Editing a minibinder against a Lachnospiraceae t-SNARE coiled-coil homology domain-containing protein

The target is a t-SNARE coiled-coil homology domain-containing protein from Lachnospiraceae.

Target sequence: MIENQKLDLILSEITGMKTGMQDTKADLQSMKTDMQGMKADMHDVRTDIKDLRQRISNIEVHLENVTDKNIILLAENFVELTNKLSQAVPYADKNRAYEVKVNYVLEEVDKLKKEVSKLIDKPA

Starting binder: SNSEERRERKKELKSIIVRVQDPIDILEEVVEDIEDSDDPDEEVISIGKFVIKMFKKNKKLLKSLL

Computed backbone of the complex, before any changes:
Amino acid sequence: MIENQKLDLILSEITGMKTGMQDTKADLQSMKTDMQGMKADMHDVRTDIKDLRQRISNIEVHLENVTDKNIILLAENFVELTNKLSQAVPYADKNRAYEVKVNYVLEEVDKLKKEVSKLIDKPA
Amino acid sequence: SNSEERRERKKELKSIIVRVQDPIDILEEVVEDIEDSDDPDEEVISIGKFVIKMFKKNKKLLKSLL
Repeated sequence: MIENQKLDLILSEITGMKTGMQDTKADLQSMKTDMQGMKADMHDVRTDIKDLRQRISNIEVHLENVTDKNIILLAENFVELTNKLSQAVPYADKNRAYEVKVNYVLEEVDKLKKEVSKLIDKPA
Repeated sequence: SNSEERRERKKELKSIIVRVQDPIDILEEVVEDIEDSDDPDEEVISIGKFVIKMFKKNKKLLKSLL
């Protein structure tokens, strides 16, 4: 009778240890699954970073193209300014006070046109 | 380097922006004098105002490139 009570206590302890080991094994398997999920998530994050880098590069190219277009527009506007100012020259010749001022502006427009044209040859 | 080229381009743009204002000021003075004259030529005034407007547009466009 006393020996049977000791045997029952030992079996109970072994059963408790077995249950604890099974719980630990389940926890380890859950952690393994979580680590596999985190590894997949890390891969997805790296893929997203690569995509973002490409999208940033595309935005940079687009901004450079817009800048070049605006510089070309500036050069065209200065050519149009030169043409319009030349239409006013005959009237300025009739008034000597205006002739000096209009000719100065024409010279400045030509200088500015040349400076803007140099910007077209430079990358952003 | 690209950073140094951008700084030099920005300096050039700032210089151009300052230089554009002088033509604007001169042309505004000329147009006002013509408007106040005894027999103002409306076609010349129209051309002058158009040119001033285009200079101001170019100044704004230059500032947007900074």

All the structures and binding effects described here are predicted by computation, and none has been measured.

1. The first edit is F55L, on the binder's helix 2, where phenylalanine lies against target L81, V105 and V109. Computed binding goes up, and the edit is kept. Leucine retains only the L81 contact, while binder R9 gains target T67, I71 and a salt bridge to D68. A smaller hydrophobic residue may let the helices settle better.

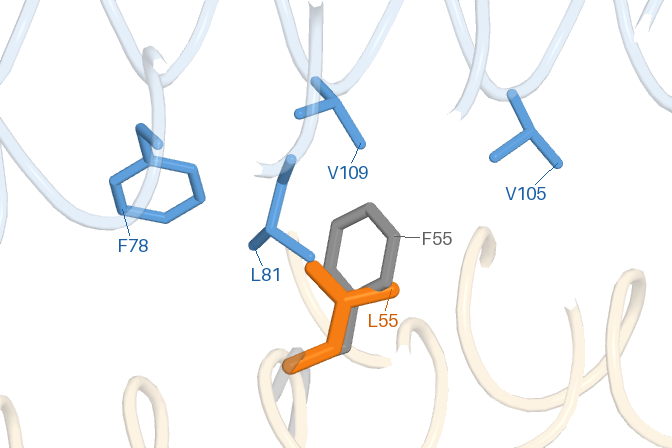
F55L with target F78, L81, V105 and V109, showing the old side chain in gray, the new one in orange and target residues in blue. Only one of the repeated predictions is pictured each time, with dashes for its possible hydrogen bonds; only those that persist from model to model count as bonds in the text.

2. On helix 1, I16R replaces an isoleucine touching target L112 and E115. This is predicted to impair binding severely, so I16 stays. The variant cannot be placed reliably on the target. Probably a long, charged side chain fits badly against L112, even with a glutamate nearby.

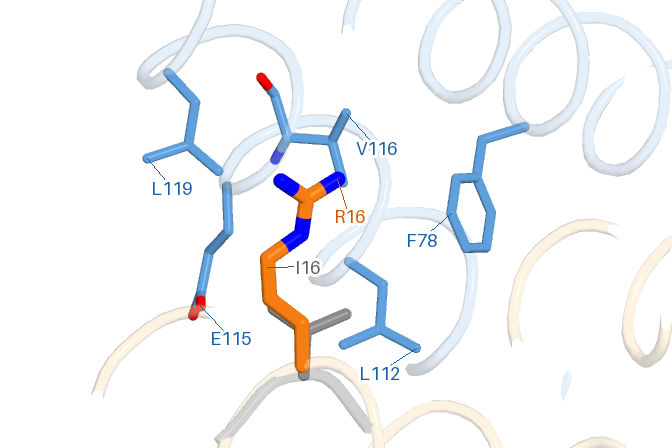
I16R, overlaid on the earlier design's pose, with target F78, L112, E115, V116 and L119.

3. L55E puts an acid in place of the leucine resting on target L81. Computed binding goes down, and leucine is retained. Glutamate still reaches L81, but binder P23 loses target V105. The likely cost is burying a charge among nonpolar side chains.

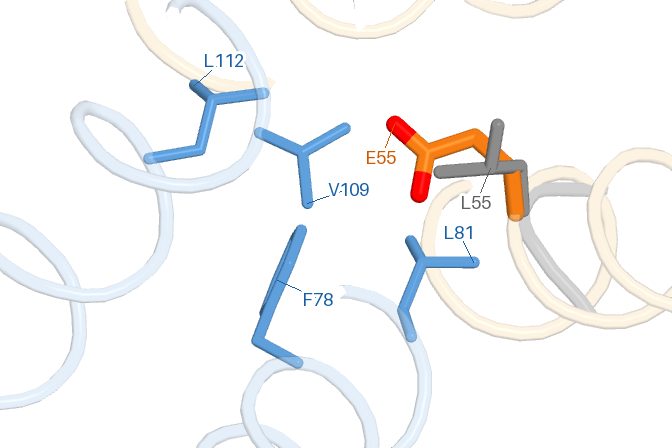
L55E beside target F78, L81, V109 and L112.

4. At the start of helix 1, N2V changes an asparagine that just grazes target A124. Computed binding holds level, and the edit is dropped. Valine finds no lasting partner and binder R9 loses target T67, but neither seems to matter much.

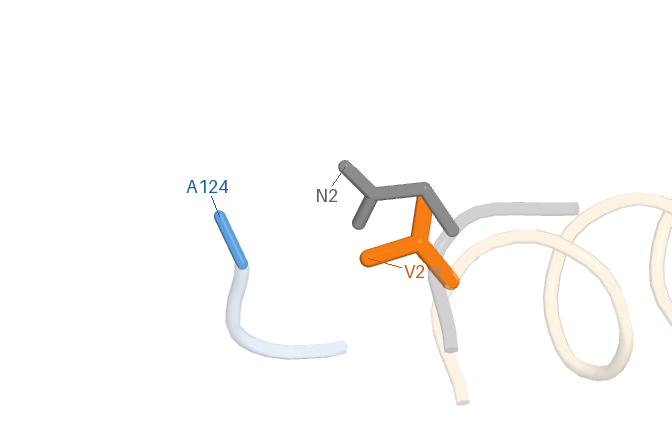
N2V near target A124.

5. V44F enlarges a helix 2 residue that touches target Y91. The edit is predicted to improve binding and joins the best design so far. Phenylalanine reaches target A88 and V102, plausibly filling hydrophobic space that valine is too short to occupy.

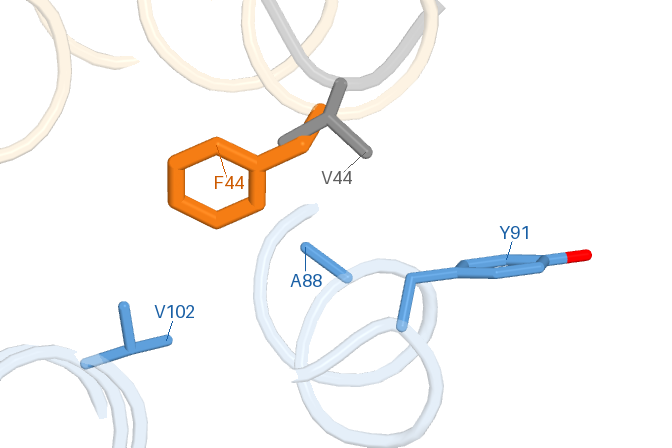
V44F with target A88, Y91 and V102.

6. Further along helix 2, N58F replaces an asparagine that contacts target L74, N77 and F78 and hydrogen-bonds to N77. Computed binding falls sharply, so N58 stays. No dependable bound arrangement emerges. Phenylalanine cannot make that hydrogen bond, and its ring may also be too large here.

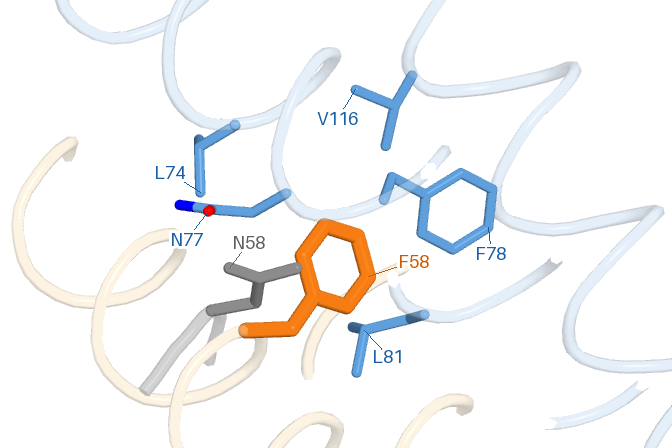
N58F with target L74, N77, F78, L81 and V116.

7. This step pairs D39S, at a loop residue without stable target contact, with M54S, at a helix 2 methionine touching target N77 and L81. Computed binding is about unchanged, and neither is kept. S39 remains free and S54 keeps L81. Binder N58 loses packing against target N77, while binder R9 gains a salt bridge to target E64 and binder L55 reaches target V109. Gains and losses may cancel.

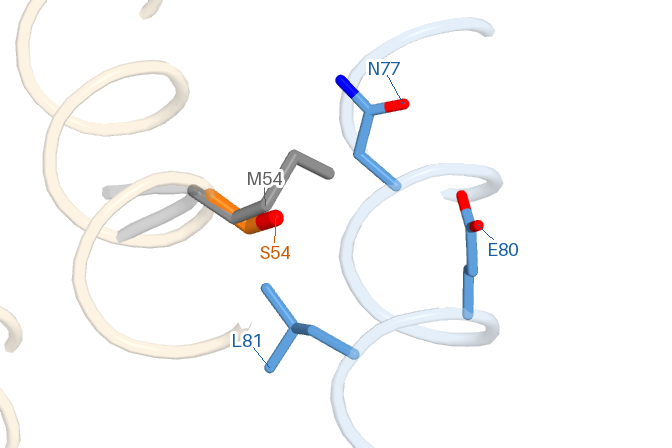
M54S beside target N77, E80 and L81.

8. E29D shortens the helix 1 glutamate that forms a salt bridge with target K101. The predicted effect on binding is negligible, and E29 stays. Aspartate loses the bridge, while binder R9 gains one to target E64. The K101 pairing may be worth little, or the new one may compensate.

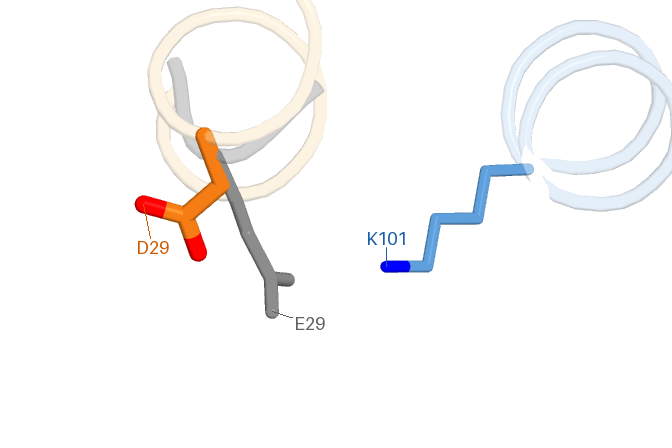
E29D with target K101.

9. Also on helix 1, D33V replaces an aspartate lying against target Y98. It is predicted to impair binding and is discarded. Valine touches Y98 too, so the contacts do not explain the loss. The position may prefer a polar side chain.

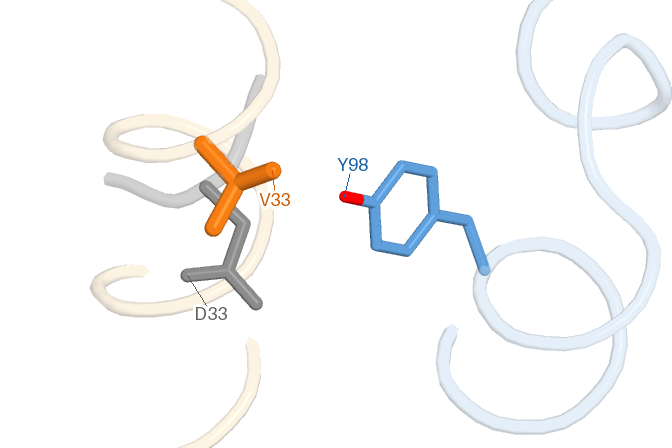
D33V with target Y98.

10. E5H and M54G come together. Binder E5, on helix 1, has no regular target partner, and M54 touches target N77 and L81. Computed binding goes up, and both edits carry forward. H5 brushes target E64, K122, P123 and A124, and G54 hardly meets L81. Binder R9 gains target L119 and a salt bridge to E64, and binder F50 gains target L81. Removing bulk may allow a closer fit, but this step alone cannot divide the credit.

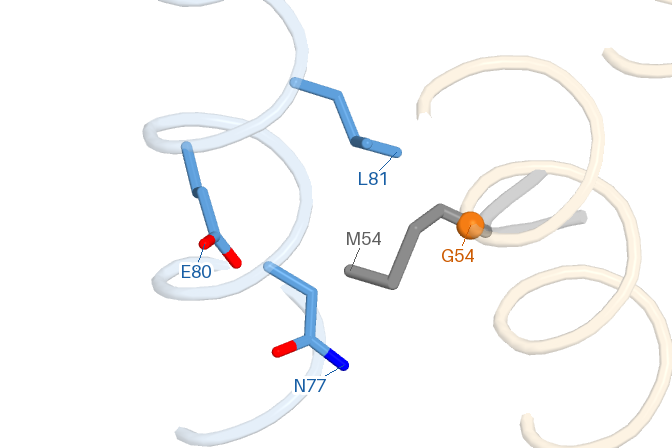
M54G beside target N77, E80 and L81.

11. H5E reverts the histidine that skims target E64, K122, P123 and A124, leaving G54 in place. Computed binding barely moves, and the best design so far keeps H5. Glutamate only grazes P123. Since histidine appears dispensable, M54G is the likelier source of the preceding gain.

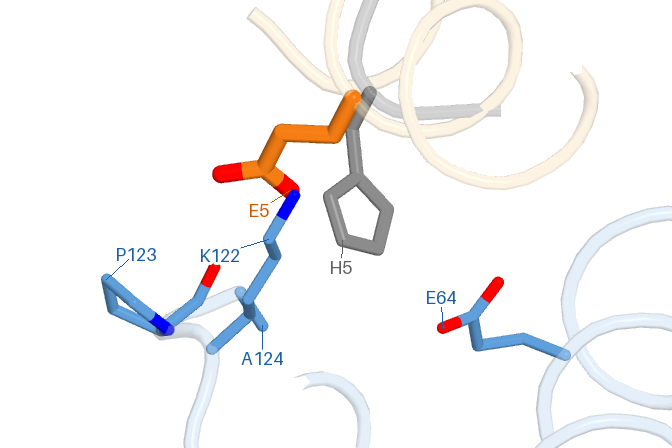
H5E with target E64, K122, P123 and A124.

12. E29D is tried again, now alongside H5 and G54, with the glutamate still paired to target K101. Computed binding is steady, and the edit is left out. The bridge disappears with nothing gained elsewhere, suggesting that it contributes little, as is common for salt bridges exposed to water.

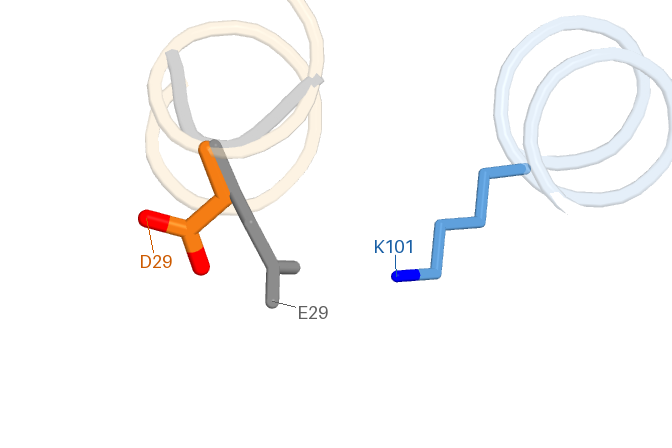
E29D next to target K101.

13. L13F enlarges the helix 1 leucine touching target L119. No real change in binding is predicted, so L13 stays. Phenylalanine contacts target T67, I71 and L119, exactly the residues that binder R9 now loses. One side chain seems simply to take over from another.

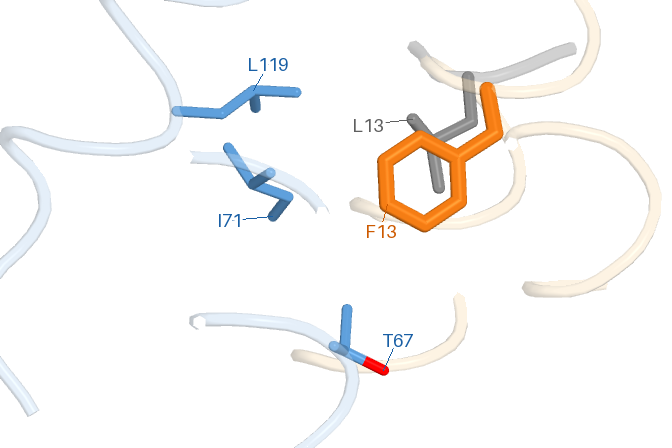
L13F with target T67, I71 and L119.

14. In the middle of helix 2, V51Y replaces a valine seated against target L81 and L85. Computed binding drops steeply, and valine remains. Tyrosine keeps those partners and adds target V105 and V109. Other contacts form too, including a salt bridge from binder R19 to target E115, but binder D41 and E43 lose target Y91 and binder R9 loses target L119. The ring may wedge the helices out of position or bury its hydroxyl without a partner.

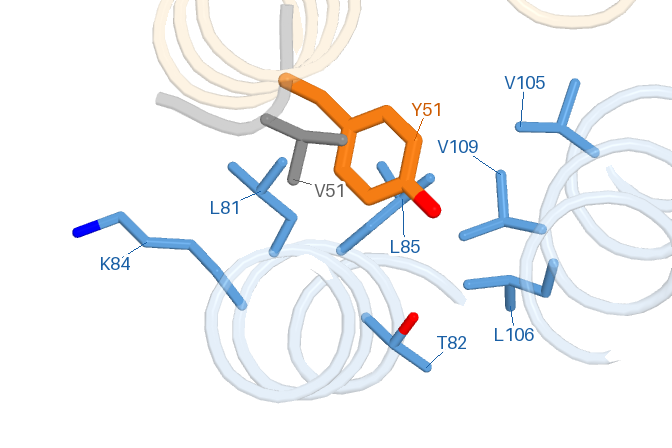
V51Y among target L81, T82, K84, L85, V105, L106 and V109.

15. D33E lengthens the aspartate beside target Y98. It is predicted to be neutral for binding and is not adopted. Glutamate preserves the contact. Taken with D33V, this suggests that an acidic or polar group matters more here than exact length.

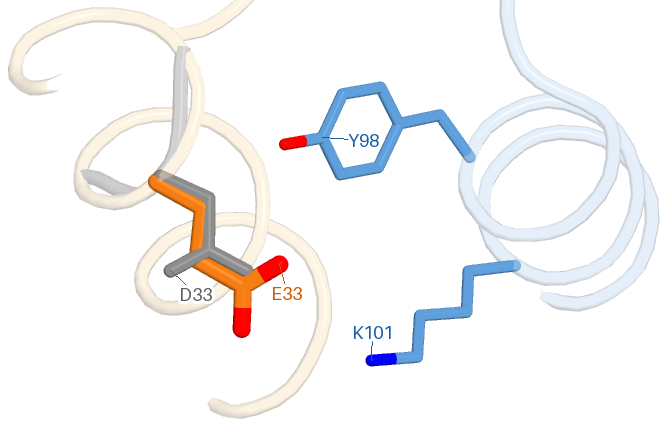
D33E with target Y98 and K101.

16. F50A removes a helix 2 ring that lies across target E80, L81 and K84. Computed binding stays much the same, and F50 is retained. Alanine only brushes L81 and K84, while binder V51 picks up K84, perhaps making up for some lost packing.

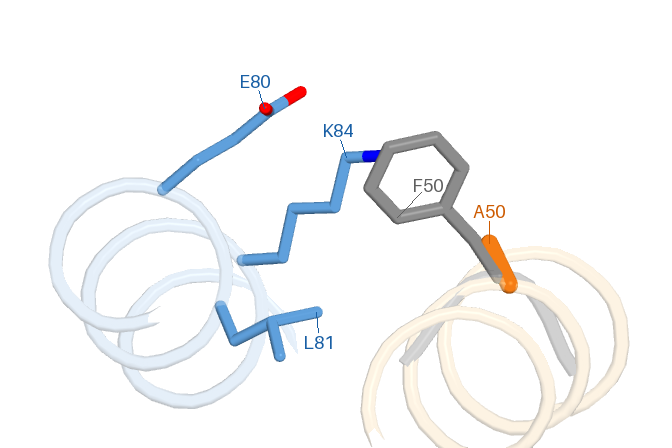
F50A with target E80, L81 and K84.

17. R6Y changes a helix 1 arginine in faint contact with target E60 and E64, and G54W changes the glycine just within reach of target L81. Together they are predicted to impair binding greatly, and both are rejected. Y6 has no stable partner, while W54 meets target N77 and L81. Binder R9, V20 and F50 lose target L119, F78 and E80, respectively. Tryptophan propping the surfaces apart would fit the earlier results at position 54, though R6Y may share the blame.

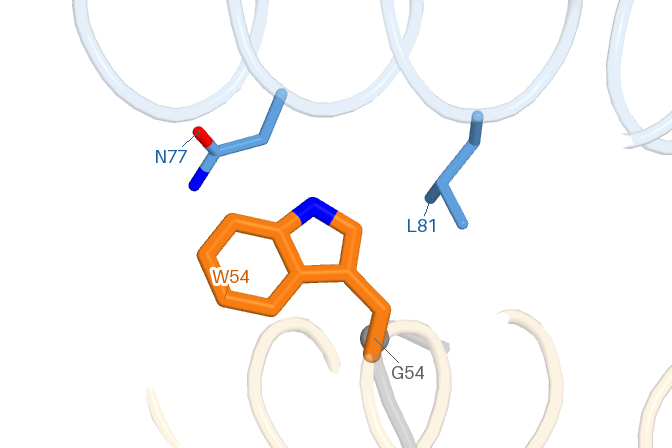
G54W beside target N77 and L81.

18. V20T introduces a hydroxyl where a helix 1 valine contacts target F78 and L112. Computed binding shows little change, so V20 stays. Threonine touches both more lightly, and binder R9 loses target L119. Its valine-like shape probably makes it tolerable.

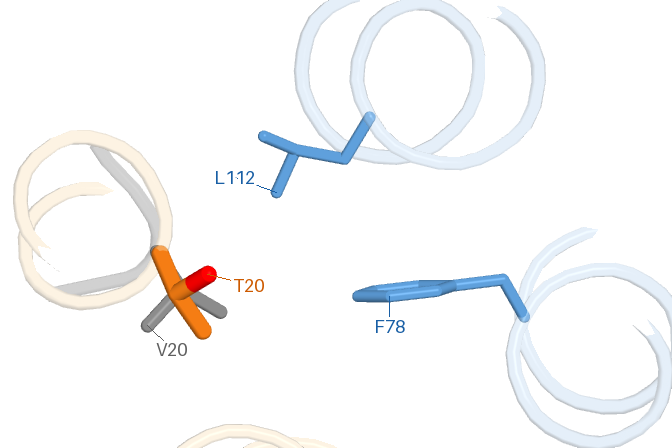
V20T with target F78 and L112.

19. R19K swaps the helix 1 arginine resting on target L112 for another positive residue. Binding is predicted to be about equal, and the edit is not kept. Lysine holds L112 and adds a salt bridge to target E115, while binder R9 loses target I71. The extra charge pair apparently brings little net benefit.

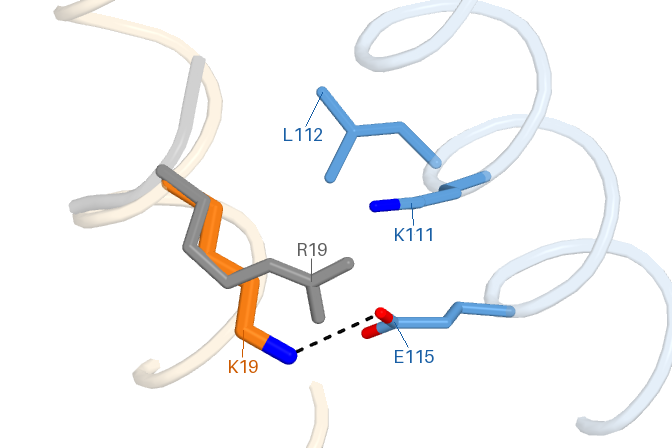
R19K with target K111, L112 and E115.

The best design overall comes from step 10 and carries E5H, V44F, M54G and F55L. Its computed binding is far better than the starting binder's, and its interface is predicted with confidence.

Final sequence: SNSEHRRERKKELKSIIVRVQDPIDILEEVVEDIEDSDDPDEEFISIGKFVIKGLKKNKKLLKSLL

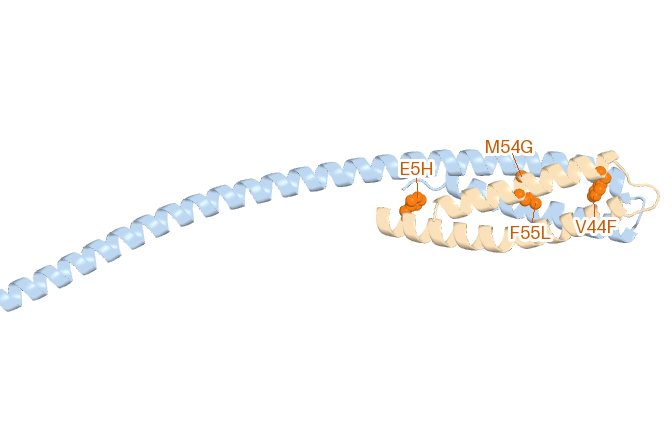
The final complex, with the target pale blue, the binder pale orange and the side chains that differ from the start as orange spheres.

The predictions favor a binder that lays well-sized hydrophobic side chains along the target's helices. On binder helix 1, that means I16 against target L112 and V116. On helix 2, it means a large ring at 44 for target A88, Y91 and V102, a compact valine at 51 for target L81 and L85, and leucine at 55 for target F78, L81 and V109. Glycine appears to suit position 54. Binder I26, V30, L61 and L62 extend the modelled packing but are untested.

The favored polar residues are binder N58, hydrogen-bonded to target N77, and an acid at 33 beside target Y98. Binder R9 pairs with target E64 and D68, though no edit tests it directly, and the salt bridges from binder positions 19 and 29 seem optional. The predictions argue against arginine at 16, glutamate at 55, valine at 33 and aromatic bulk at 51, 58 and probably 54. They reward a side chain that fits its space over one that merely touches more of the target.